Target, antibiotic biosynthesis monooxygenase from Maritimibacter (possibly one domain of it): MYKFIITIDCVPGGREKILARAPVAQAATRAEAGCLQYDFFACTDKPERLVFVETWQDRAAHDFHMEQGHTKDFIAFHEQFHDRLVFETVQPATDQ

Starting binder, a nanobody numbered sequentially along the chain: QVQLQESGGGLVQPGGSLRLSCAASGSVSSIIGMGWYRQPPGKQREWVATILRGGSALYADSVKGRFAISRDNAKNTVYLQMNDLKPEDTAVYYCNAWGVPDSSWGQGTQVTVSS

This is the structural model for those sequences.
């Protein structure tokens, strides 16, 4: 399992523009065989904060996703609206 | 951790060229993509170009056909070749990396396009 949380603080008005394309991006991405989760979340009290939560069967499934035409088009679109981006890989908790 | 070091900025006349470099060191195997952003005087930082791990290059509309992003995997270094520079390209250029926990911005490298 290969999972990320991506937090984007957008330029003014940017979150709304990204979310307008979210249904198309989600439909295309979720149709990929290795996609387990592809969800967008709007922060309730930070109007330009957007969070992507992605879960992939493995790293190879995500590599395939990153090379799809729909993925590249969406990246080129939403990169224009980033002020700050934080990328976090999720790992299982380690017992002590 | 990943550390990023930008270089290659300078003063150039309109129509001129510059090549920016961004060297990555540290835990570089987690990087999914690397890119350039710029902050023009008195404006918000804006995206310029991204190169993905697979080698695909993506560009903002304002720079398509003039700028080229490339990567040297052996050196973990990304380059931005900037051609046909215009006064509107004047900015501090920052490098950033995807897939790392702390995408800190450095000091950047100043590009000034003036006659």
């Amino acid at each position: 399992m290969y999972k990320f949380i991506i937090t984007i603080d957008c330029v003014p008005g940017g979150r709304e523009k990204i979310l307008a394309r979210a249904p198309v991006a989600q439909a295309a991405t979720r149709a990929e065989a290795g996609c387990l989760q592809y969800d967008f979340f709007a922060c309730t009290d930070k109007p330009e904060r957007l969070v992507f939560v992605e879960t992939w069967q493995d790293r190879a499934a995500h590599d395939f996703h990153m090379e799809q035409g729909h993925t590249k088009d969406f990246i080129a679109f939403h990169e224009q609206f980033h002020d700050r981006l934080v990328f976090e890989t999720v790992q299982p908790a380690t017992d002590q | 951790q990943v550390q990023l070091q930008e270089s290659g900025g300078g003063l150039v006349q309109p129509g001129g060229s510059l090549r920016l470099s961004c060297a990555a060191s540290g835990s570089v195997s987690s990087i999914i993509g690397m890119g350039w952003y710029r902050q023009p005087p008195g404006k918000q930082r804006e995206w310029v170009a991204t190169i993905l791990r697979g080698g695909s290059a993506l560009y903002a509309d304002s720079v398509k056909g003039r700028f080229a992003i490339s990567r040297d995997n052996a050196k973990n270094t990304v380059y931005l070749q900037m051609n046909d520079l215009k006064p509107e390209d004047t900015a501090v250029y920052y490098c950033n990396a995807w897939g790392v926990p702390d995408s800190s911005w450095g000091q950047g490298t100043q590009v000034t396009v003036s006659s």

Every structure and every change in binding below was computed, not measured.

## Trial 1: I32Q and L58W

Owing to I32Q and L58W, the complex was predicted to weaken greatly, so the starting design remained the current lead. Ile32, in CDR1, had only grazed the target's Tyr2, His62, Met66 and Phe87. Leu58, in CDR2, had packed against the target's Lys72 and Ile75. With Gln32 and Trp58 in place, the model no longer settled on a trustworthy placement, so no new contacts can be read. Trp58 was perhaps too bulky for Leu58's place, but the pair was not separated.

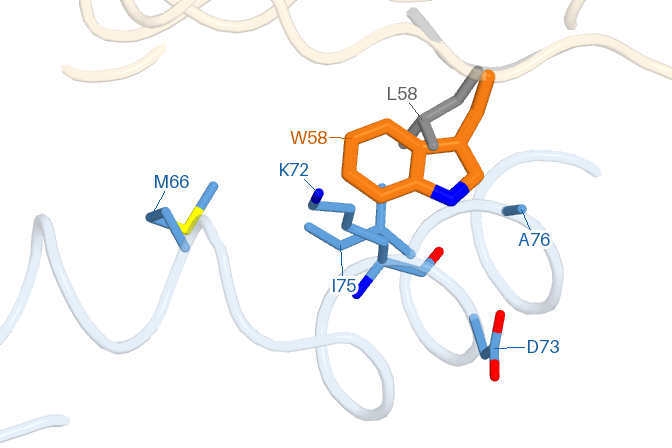
Close-up of L58W laid onto the earlier design's pose, with the old side chain gray, the new one orange and the target's Met66, Lys72, Asp73, Ile75 and Ala76 blue. Here and below, any dashes link polar atoms that lie close in one sampled model; a bond that most other predictions lack is treated as absent in the text.

## Trial 2: L58S

With L58S installed, the binder was predicted to prove far inferior, and Leu58 stayed in the lead. This was a single mutation at the same CDR2 position, where Leu58 packed on the target's Lys72 and Ile75. Once Ser58 replaced it, the predicted complex lost its reliable placement. The likely reason is that serine is small and polar, and offers little greasy surface to Ile75.

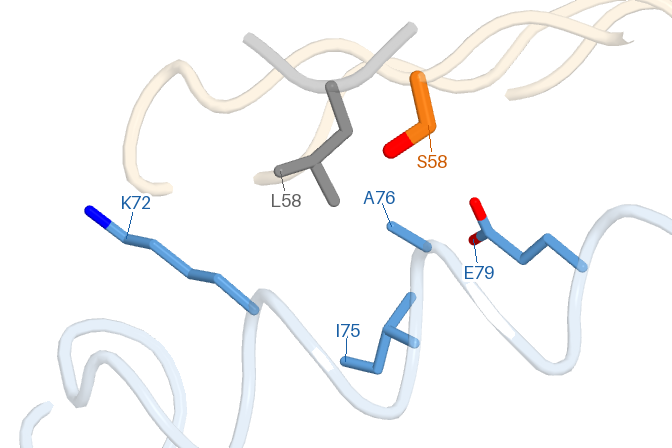
Close-up of L58S, with the target's Lys72, Ile75, Ala76 and Glu79 drawn.

## Trial 3: R53S and P101R

Entry for the R53S and P101R variant of this binder. Verdict: a much improved binder, by prediction, and both mutations entered the new lead. Arg53, in CDR2, had formed a salt bridge with the target's Asp63 but also sat near the like-charged Arg59; Ser53 made no lasting contact. Pro101, in CDR3, had only brushed the target's Phe87, whereas Arg101 formed a backbone-to-backbone hydrogen bond with it. The binder's Tyr37 also shifted, now packing on the target's Glu79 and hydrogen-bonding to that residue's backbone and to His82. Relief of the Arg53–Arg59 repulsion may have helped, but the two mutations' shares are unknown.

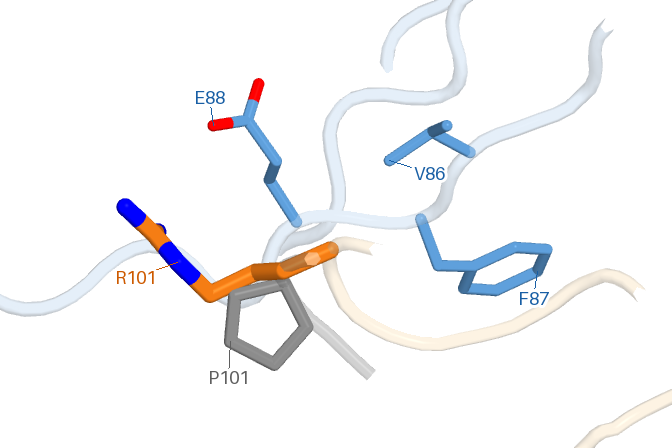
Close-up of P101R, with the target's Val86, Phe87 and Glu88 drawn.

## Trial 4: I32M and V100N

Affinity annotation (I32M and V100N): predicted improvement over the current lead, with both mutations carried forward. In CDR1, Met32 kept the packing on the target's Phe87 that Ile32 had made. In CDR3, Val100 had lightly touched Phe87; Asn100 lightly touched Phe87, Glu88 and Thr89. A polar side chain plausibly suits the neighborhood of Glu88 and Thr89 better than valine does, though this trial could not say which mutation mattered.

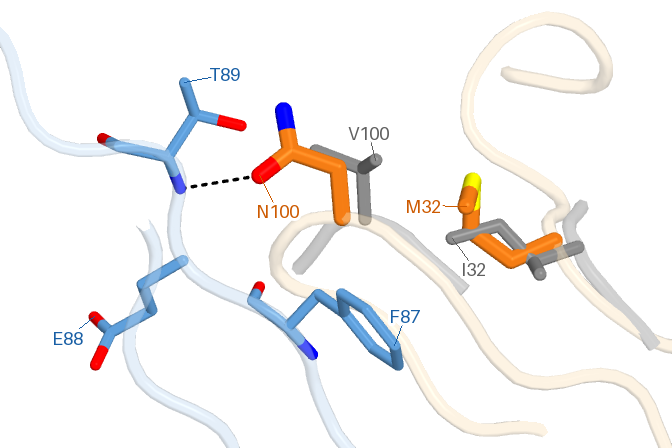
Close-up of V100N and I32M, with the target's Phe87, Glu88 and Thr89 drawn.

## Trial 5: L52F

Put simply, L52F was predicted to make this binder stick to the target far less tightly, and the lead kept Leu52. That CDR2 residue had packed on the target's Ile75. Phe52 packed on both Ile75 and Met66, and the binder's Asn96 gained a hydrogen bond to His82. Yet Thr50 lost its packing on the target's Glu79, and Trp98 lost its hydrogen bond to the same residue. The larger phenylalanine probably gained its own contacts by disturbing these neighbors.

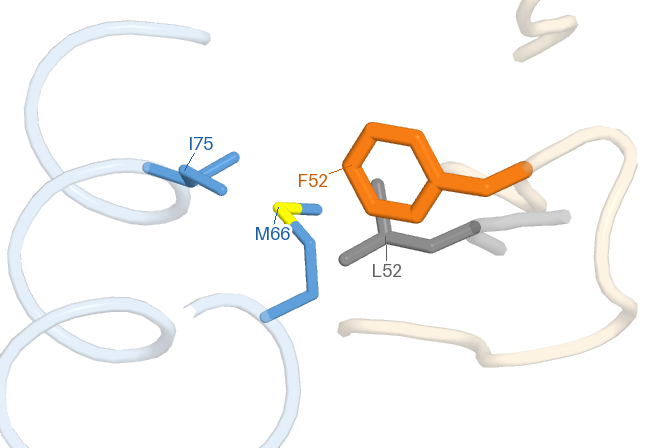
Close-up of L52F, with the target's Met66 and Ile75 drawn.

## Trial 6: N96S and S103N

The interface with the target after N96S and S103N was predicted to be much less stable, and neither mutation was kept. Both positions are in CDR3. Asn96 had lightly touched the target's His82; Ser96 held no steady contact. Ser103 had packed on Arg84 and used its side chain to hydrogen-bond to the backbone of Leu85. Asn103 kept that bond, added a backbone-to-backbone one and packed on Leu85. The binder's Asp102 also gained a salt bridge with Arg84. Against this, Tyr37 lost its bond to His82, Thr50 its packing on Glu79, and Leu58 its packing on Ala76. The contacts do not fully account for so large a predicted loss, nor show which mutation caused it.

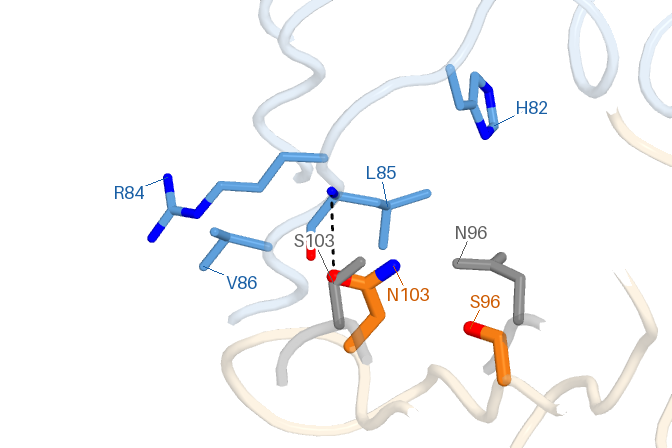
Close-up of S103N and N96S, with the target's His82, Arg84, Leu85 and Val86 drawn.

## Trial 7: L58V

Owing to L58V, the complex was predicted to weaken plainly, and Leu58 was retained. In the lead this CDR2 side chain packed on the target's Lys72, Ile75 and Ala76. Val58 still reached Lys72 and Ala76 but not Ile75. The binder's Leu52 also lost Ile75, and Trp98 its packing on Glu79, while Ser56 and Asn96 gained hydrogen bonds to Glu67 and His82. Valine is greasy but shorter, which probably left Ile75 poorly covered.

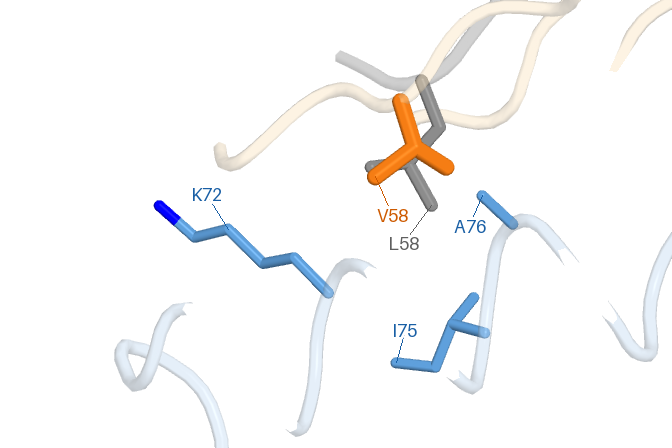
Close-up of L58V, with the target's Lys72, Ile75 and Ala76 drawn.

## Trial 8: T50N and W98D

With T50N and W98D installed, the binder was predicted to prove far inferior, and the lead was unchanged. In CDR2, Thr50 had hydrogen-bonded to and packed on the target's Glu79. In CDR3, Trp98 had done the same while also covering Leu85 and Phe87. The variant was modelled in a different pose, with Asn50 against Val24 and Asp98 in a salt bridge with Arg21. An aspartate beside Glu79 would bring two negative charges together, which may be why the original placement was abandoned. The two mutations were not tested apart.

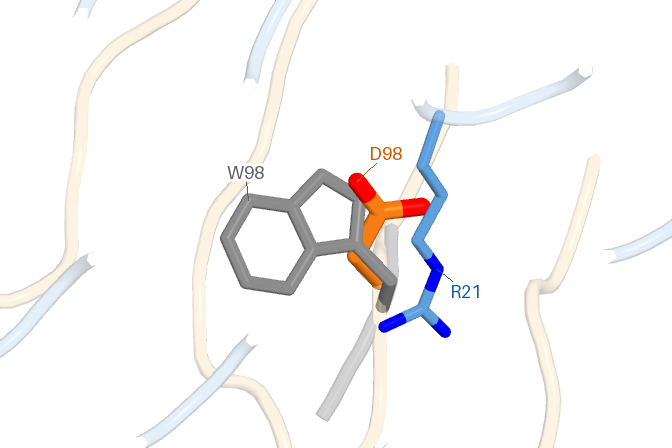
Close-up of W98D, with the old binder laid onto the new pose and the target's Arg21 drawn.

## Trial 9: N100S

Entry for the N100S variant of this binder. Verdict: an equivalent binder, as predicted, with Asn100 left in the lead. In CDR3, Asn100 had grazed the target's Phe87, Glu88 and Thr89; Ser100 grazed Val86, Phe87 and Glu88 instead. The neighboring Arg101 lost its backbone-to-backbone hydrogen bond with Phe87, without a visible cost in the prediction. Both side chains are small and polar, so this spot seems to tolerate either.

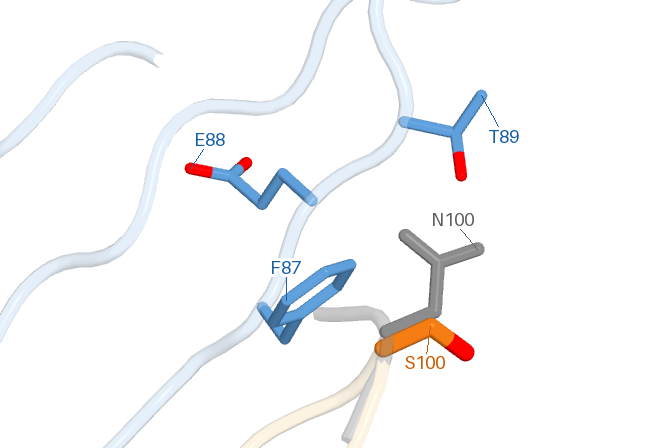
Close-up of N100S, with the target's Phe87, Glu88 and Thr89 drawn.

## Trial 10: L58D and N96Y

Affinity annotation (L58D and N96Y): steep predicted decline from the current lead, which kept both of its residues. Leu58, in CDR2, had packed on the target's Lys72, Ile75 and Ala76, and Asn96, in CDR3, had lightly met His82. No dependable pose emerged for the variant. A charged aspartate would be a poor match for Ile75 and Ala76, even with Lys72 nearby, but Tyr96 may share the blame.

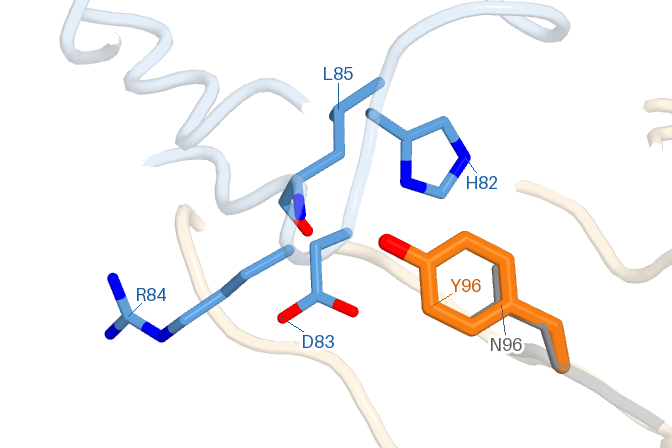
Close-up of N96Y laid onto the earlier design's pose, with the target's His82, Asp83, Arg84 and Leu85 drawn.

## Trial 11: T50S and L52M

Put simply, T50S and L52M were predicted to make this binder stick to the target far less tightly, and both were dropped. The two positions lie in CDR2. Ser50 kept Thr50's hydrogen bond to the target's Glu79 but not its packing there. Met52 only skimmed Ile75, on which Leu52 had packed. Trp98 lost both its hydrogen bond to Glu79 and its packing on it. Serine lacks threonine's methyl group, which may explain the thinner contact at position 50; the cost of each mutation remains unknown.

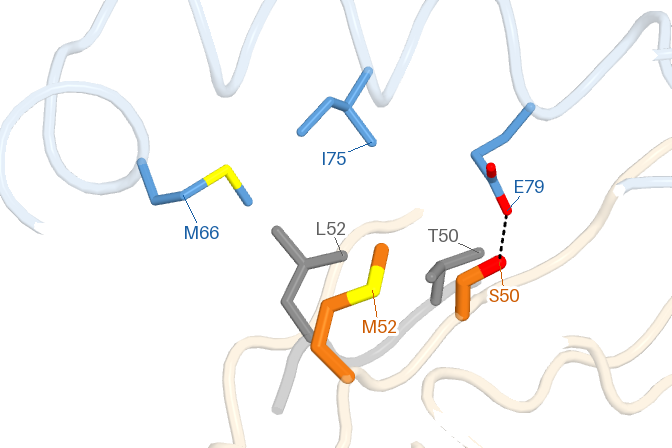
Close-up of T50S and L52M, with the target's Met66, Ile75 and Glu79 drawn.

## Trial 12: S103R

The interface with the target after S103R was predicted to be much less stable, and Ser103 stayed. In CDR3, Ser103 had packed on the target's Arg84 and hydrogen-bonded through its side chain to the backbone of Leu85. Arg103 formed a salt bridge with Glu79, a hydrogen bond to His82, and both packing and a backbone-to-backbone bond with Leu85. Meanwhile Tyr37 lost His82, Thr50 lost its packing on Glu79, and Leu52 exchanged Ile75 for Met66. The long arginine apparently displaced contacts that mattered more than those it made.

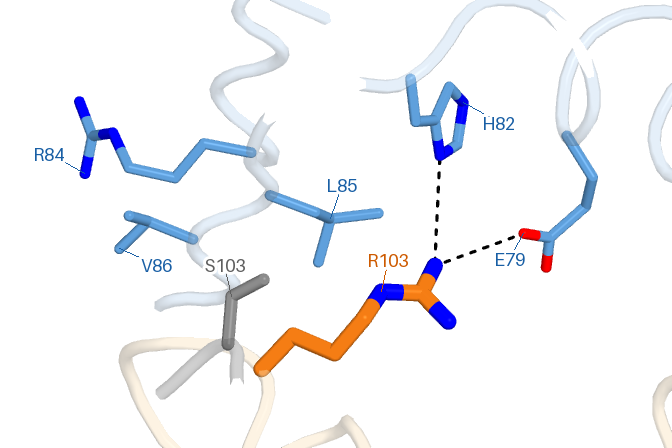
Close-up of S103R, with the target's Glu79, His82, Arg84, Leu85 and Val86 drawn.

## Trial 13: M32I and G99T

Owing to M32I and G99T, the complex was predicted to weaken greatly, and the lead kept Met32 and Gly99. Met32, in CDR1, had packed on the target's Phe87, and Gly99, in CDR3, had shared a backbone-to-backbone hydrogen bond with that residue. The variant was modelled in another pose, where Ile32 packed on Asp73 and the backbone of Thr99 bonded to Arg21. Threonine adds a side chain where glycine has none, possibly crowding the approach to Phe87, but M32I was not ruled out as the cause.

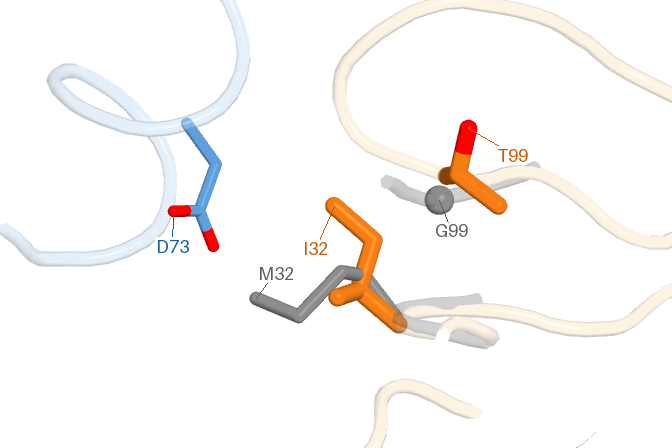
Close-up of G99T and M32I, with the old binder laid onto the new pose and the target's Asp73 drawn.

## Trial 14: R101P and D102E

With R101P and D102E installed, the binder was predicted to prove plainly inferior, and neither was adopted. Both positions are in CDR3. Arg101 had paired its backbone with that of the target's Phe87 and formed a salt bridge with Glu88; Pro101 kept only the backbone bond. Asp102 had grazed Leu85 and Val86, while Glu102 packed on Val86 and formed a salt bridge with Arg84. Elsewhere, Thr50 and Trp98 lost packing on Glu79, and Gly99 lost its bond with Phe87. Losing the positive charge opposite Glu88 may have hurt, though the mutations were tested only together.

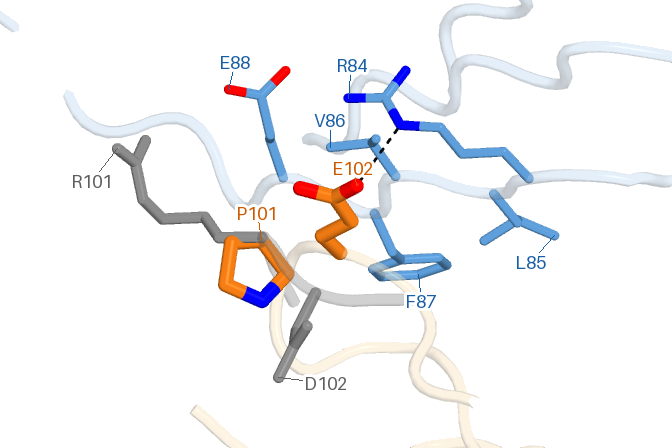
Close-up of R101P and D102E, with the target's Arg84, Leu85, Val86, Phe87 and Glu88 drawn.

## Trial 15: D102L

Entry for the D102L variant of this binder. Verdict: an improved binder, by prediction, and Leu102 joined the new lead. This CDR3 residue only grazed the target's Leu85 and Val86, both before and after. Nearby, Asn100 gained a hydrogen bond to Thr89, while Ser103 lost its bond to the backbone of Leu85. The contacts explain little; perhaps a greasy leucine simply sits more comfortably than a charged aspartate near Leu85 and Val86.

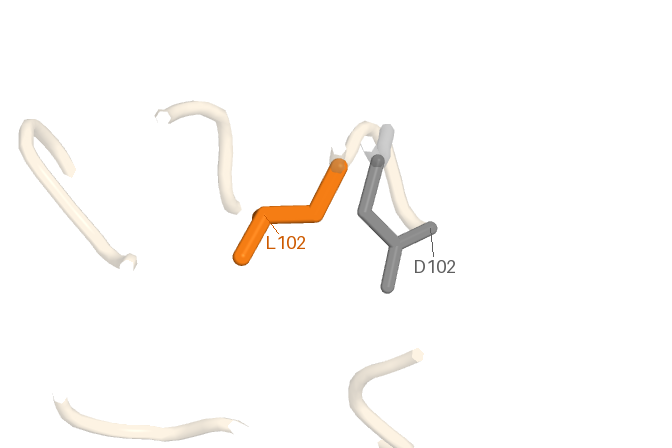
Close-up of D102L, where no target residue is close enough to be drawn.

## Trial 16: G99R

Affinity annotation (G99R): steep predicted decline from the current lead, which retained Gly99. In CDR3, Gly99 had joined the target's Phe87 through a backbone-to-backbone hydrogen bond. Arg99 left the model without a convincing placement. The bulk of arginine, where glycine has no side chain at all, probably prevented the close approach that this bond requires.

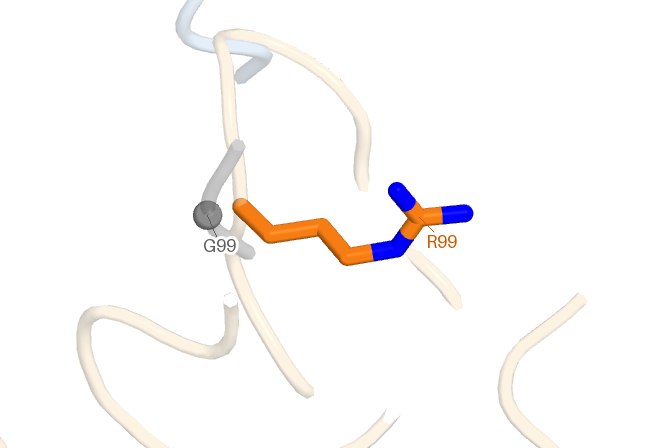
Close-up of G99R laid onto the earlier design's pose, where no target residue is close enough to be drawn.

## Trial 17: T50Y and S103T

Put simply, T50Y and S103T were predicted to make this binder stick to the target far less tightly, and the lead stood. Thr50, in CDR2, had hydrogen-bonded to the target's Glu79. Ser103, in CDR3, had lain lightly against Asp83, Arg84, Leu85 and Val86. The variant's placement could not be trusted. Tyrosine is much larger than threonine and may not have fitted beside Glu79, but S103T could also have contributed.

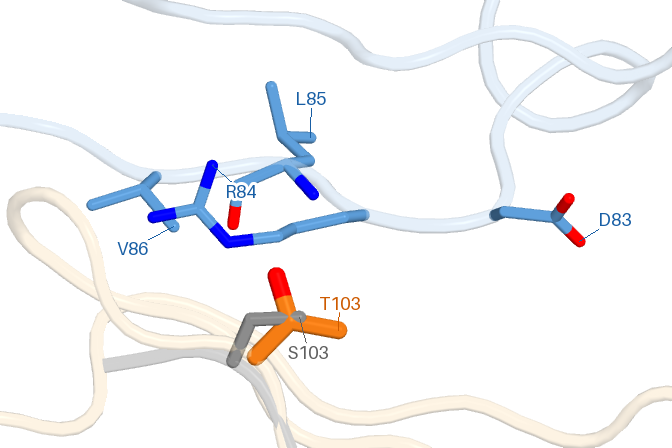
Close-up of S103T laid onto the earlier design's pose, with the target's Asp83, Arg84, Leu85 and Val86 drawn.

## Trial 18: L58M and W98I

The interface with the target after L58M and W98I was predicted to be much less stable, and both were rejected. Leu58, in CDR2, had packed on the target's Lys72, Ile75 and Ala76. Trp98, in CDR3, had hydrogen-bonded to Glu79 and packed on Glu79, Leu85 and Phe87. The variant yielded no pose worth reading. Isoleucine can cover greasy surface but has no polar group in its side chain to bond with Glu79, a plausible part of the loss; the share due to Met58 is unknown.

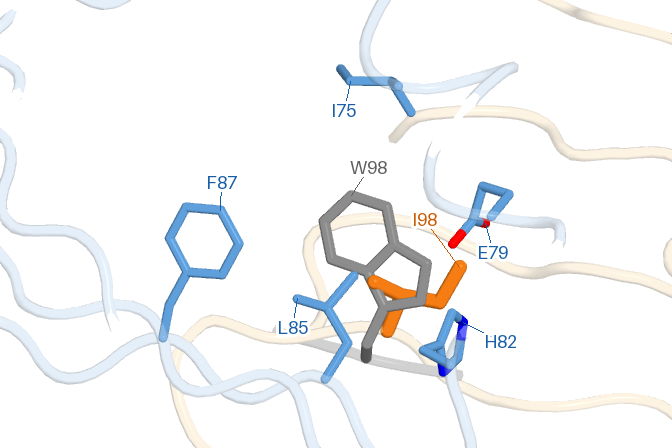
Close-up of W98I laid onto the earlier design's pose, with the target's Ile75, Glu79, His82, Leu85 and Phe87 drawn.

## The final lead

The best design overall was the lead set in trial 15, carrying I32M, R53S, V100N, P101R and D102L. It was predicted to bind far better than the starting design, in a confidently modelled pose.

Final binder: QVQLQESGGGLVQPGGSLRLSCAASGSVSSIMGMGWYRQPPGKQREWVATILSGGSALYADSVKGRFAISRDNAKNTVYLQMNDLKPEDTAVYYCNAWGNRLSSWGQGTQVTVSS

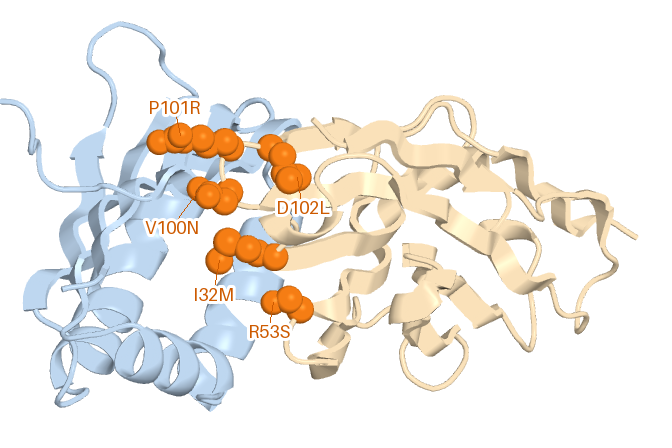
The whole final complex, with the target pale blue, the binder pale orange and the side chains that differ from the start shown as orange spheres.

## What this target wants from a binder

The predictions favor a greasy CDR2 patch against the target's helix. Leucine at 58 covers Lys72, Ile75 and Ala76; serine and valine each failed there alone, and tryptophan, aspartate and methionine failed in pairs. Leucine at 52 suits Ile75: phenylalanine alone was costly, and methionine did poorly alongside T50S.

Around Glu79, they favor threonine at 50 and tryptophan at 98, which combine hydrogen bonding with packing. Every replacement tried at either position came with a second mutation, so this advice is less certain. The framework's Tyr37 and Trp47 also meet Glu79, but were never varied.

Along the target's Phe87 strand, glycine at 99 looks important: arginine alone was predicted to be ruinous, and threonine failed in a pair. Serine at 103 is favored over arginine, with asparagine and threonine less clearly excluded. Position 100 accepts asparagine or serine equally. Leucine at 102 is favored over aspartate. Arginine at 101, serine at 53 and methionine at 32 belong to the best design, but their separate contributions remain unresolved.

What to avoid is bulk at 99, polar or shortened side chains at 58, and any swap judged only by its own new contacts. L52F and S103R both gained contacts of their own, yet were predicted to bind far worse as neighboring ones disappeared.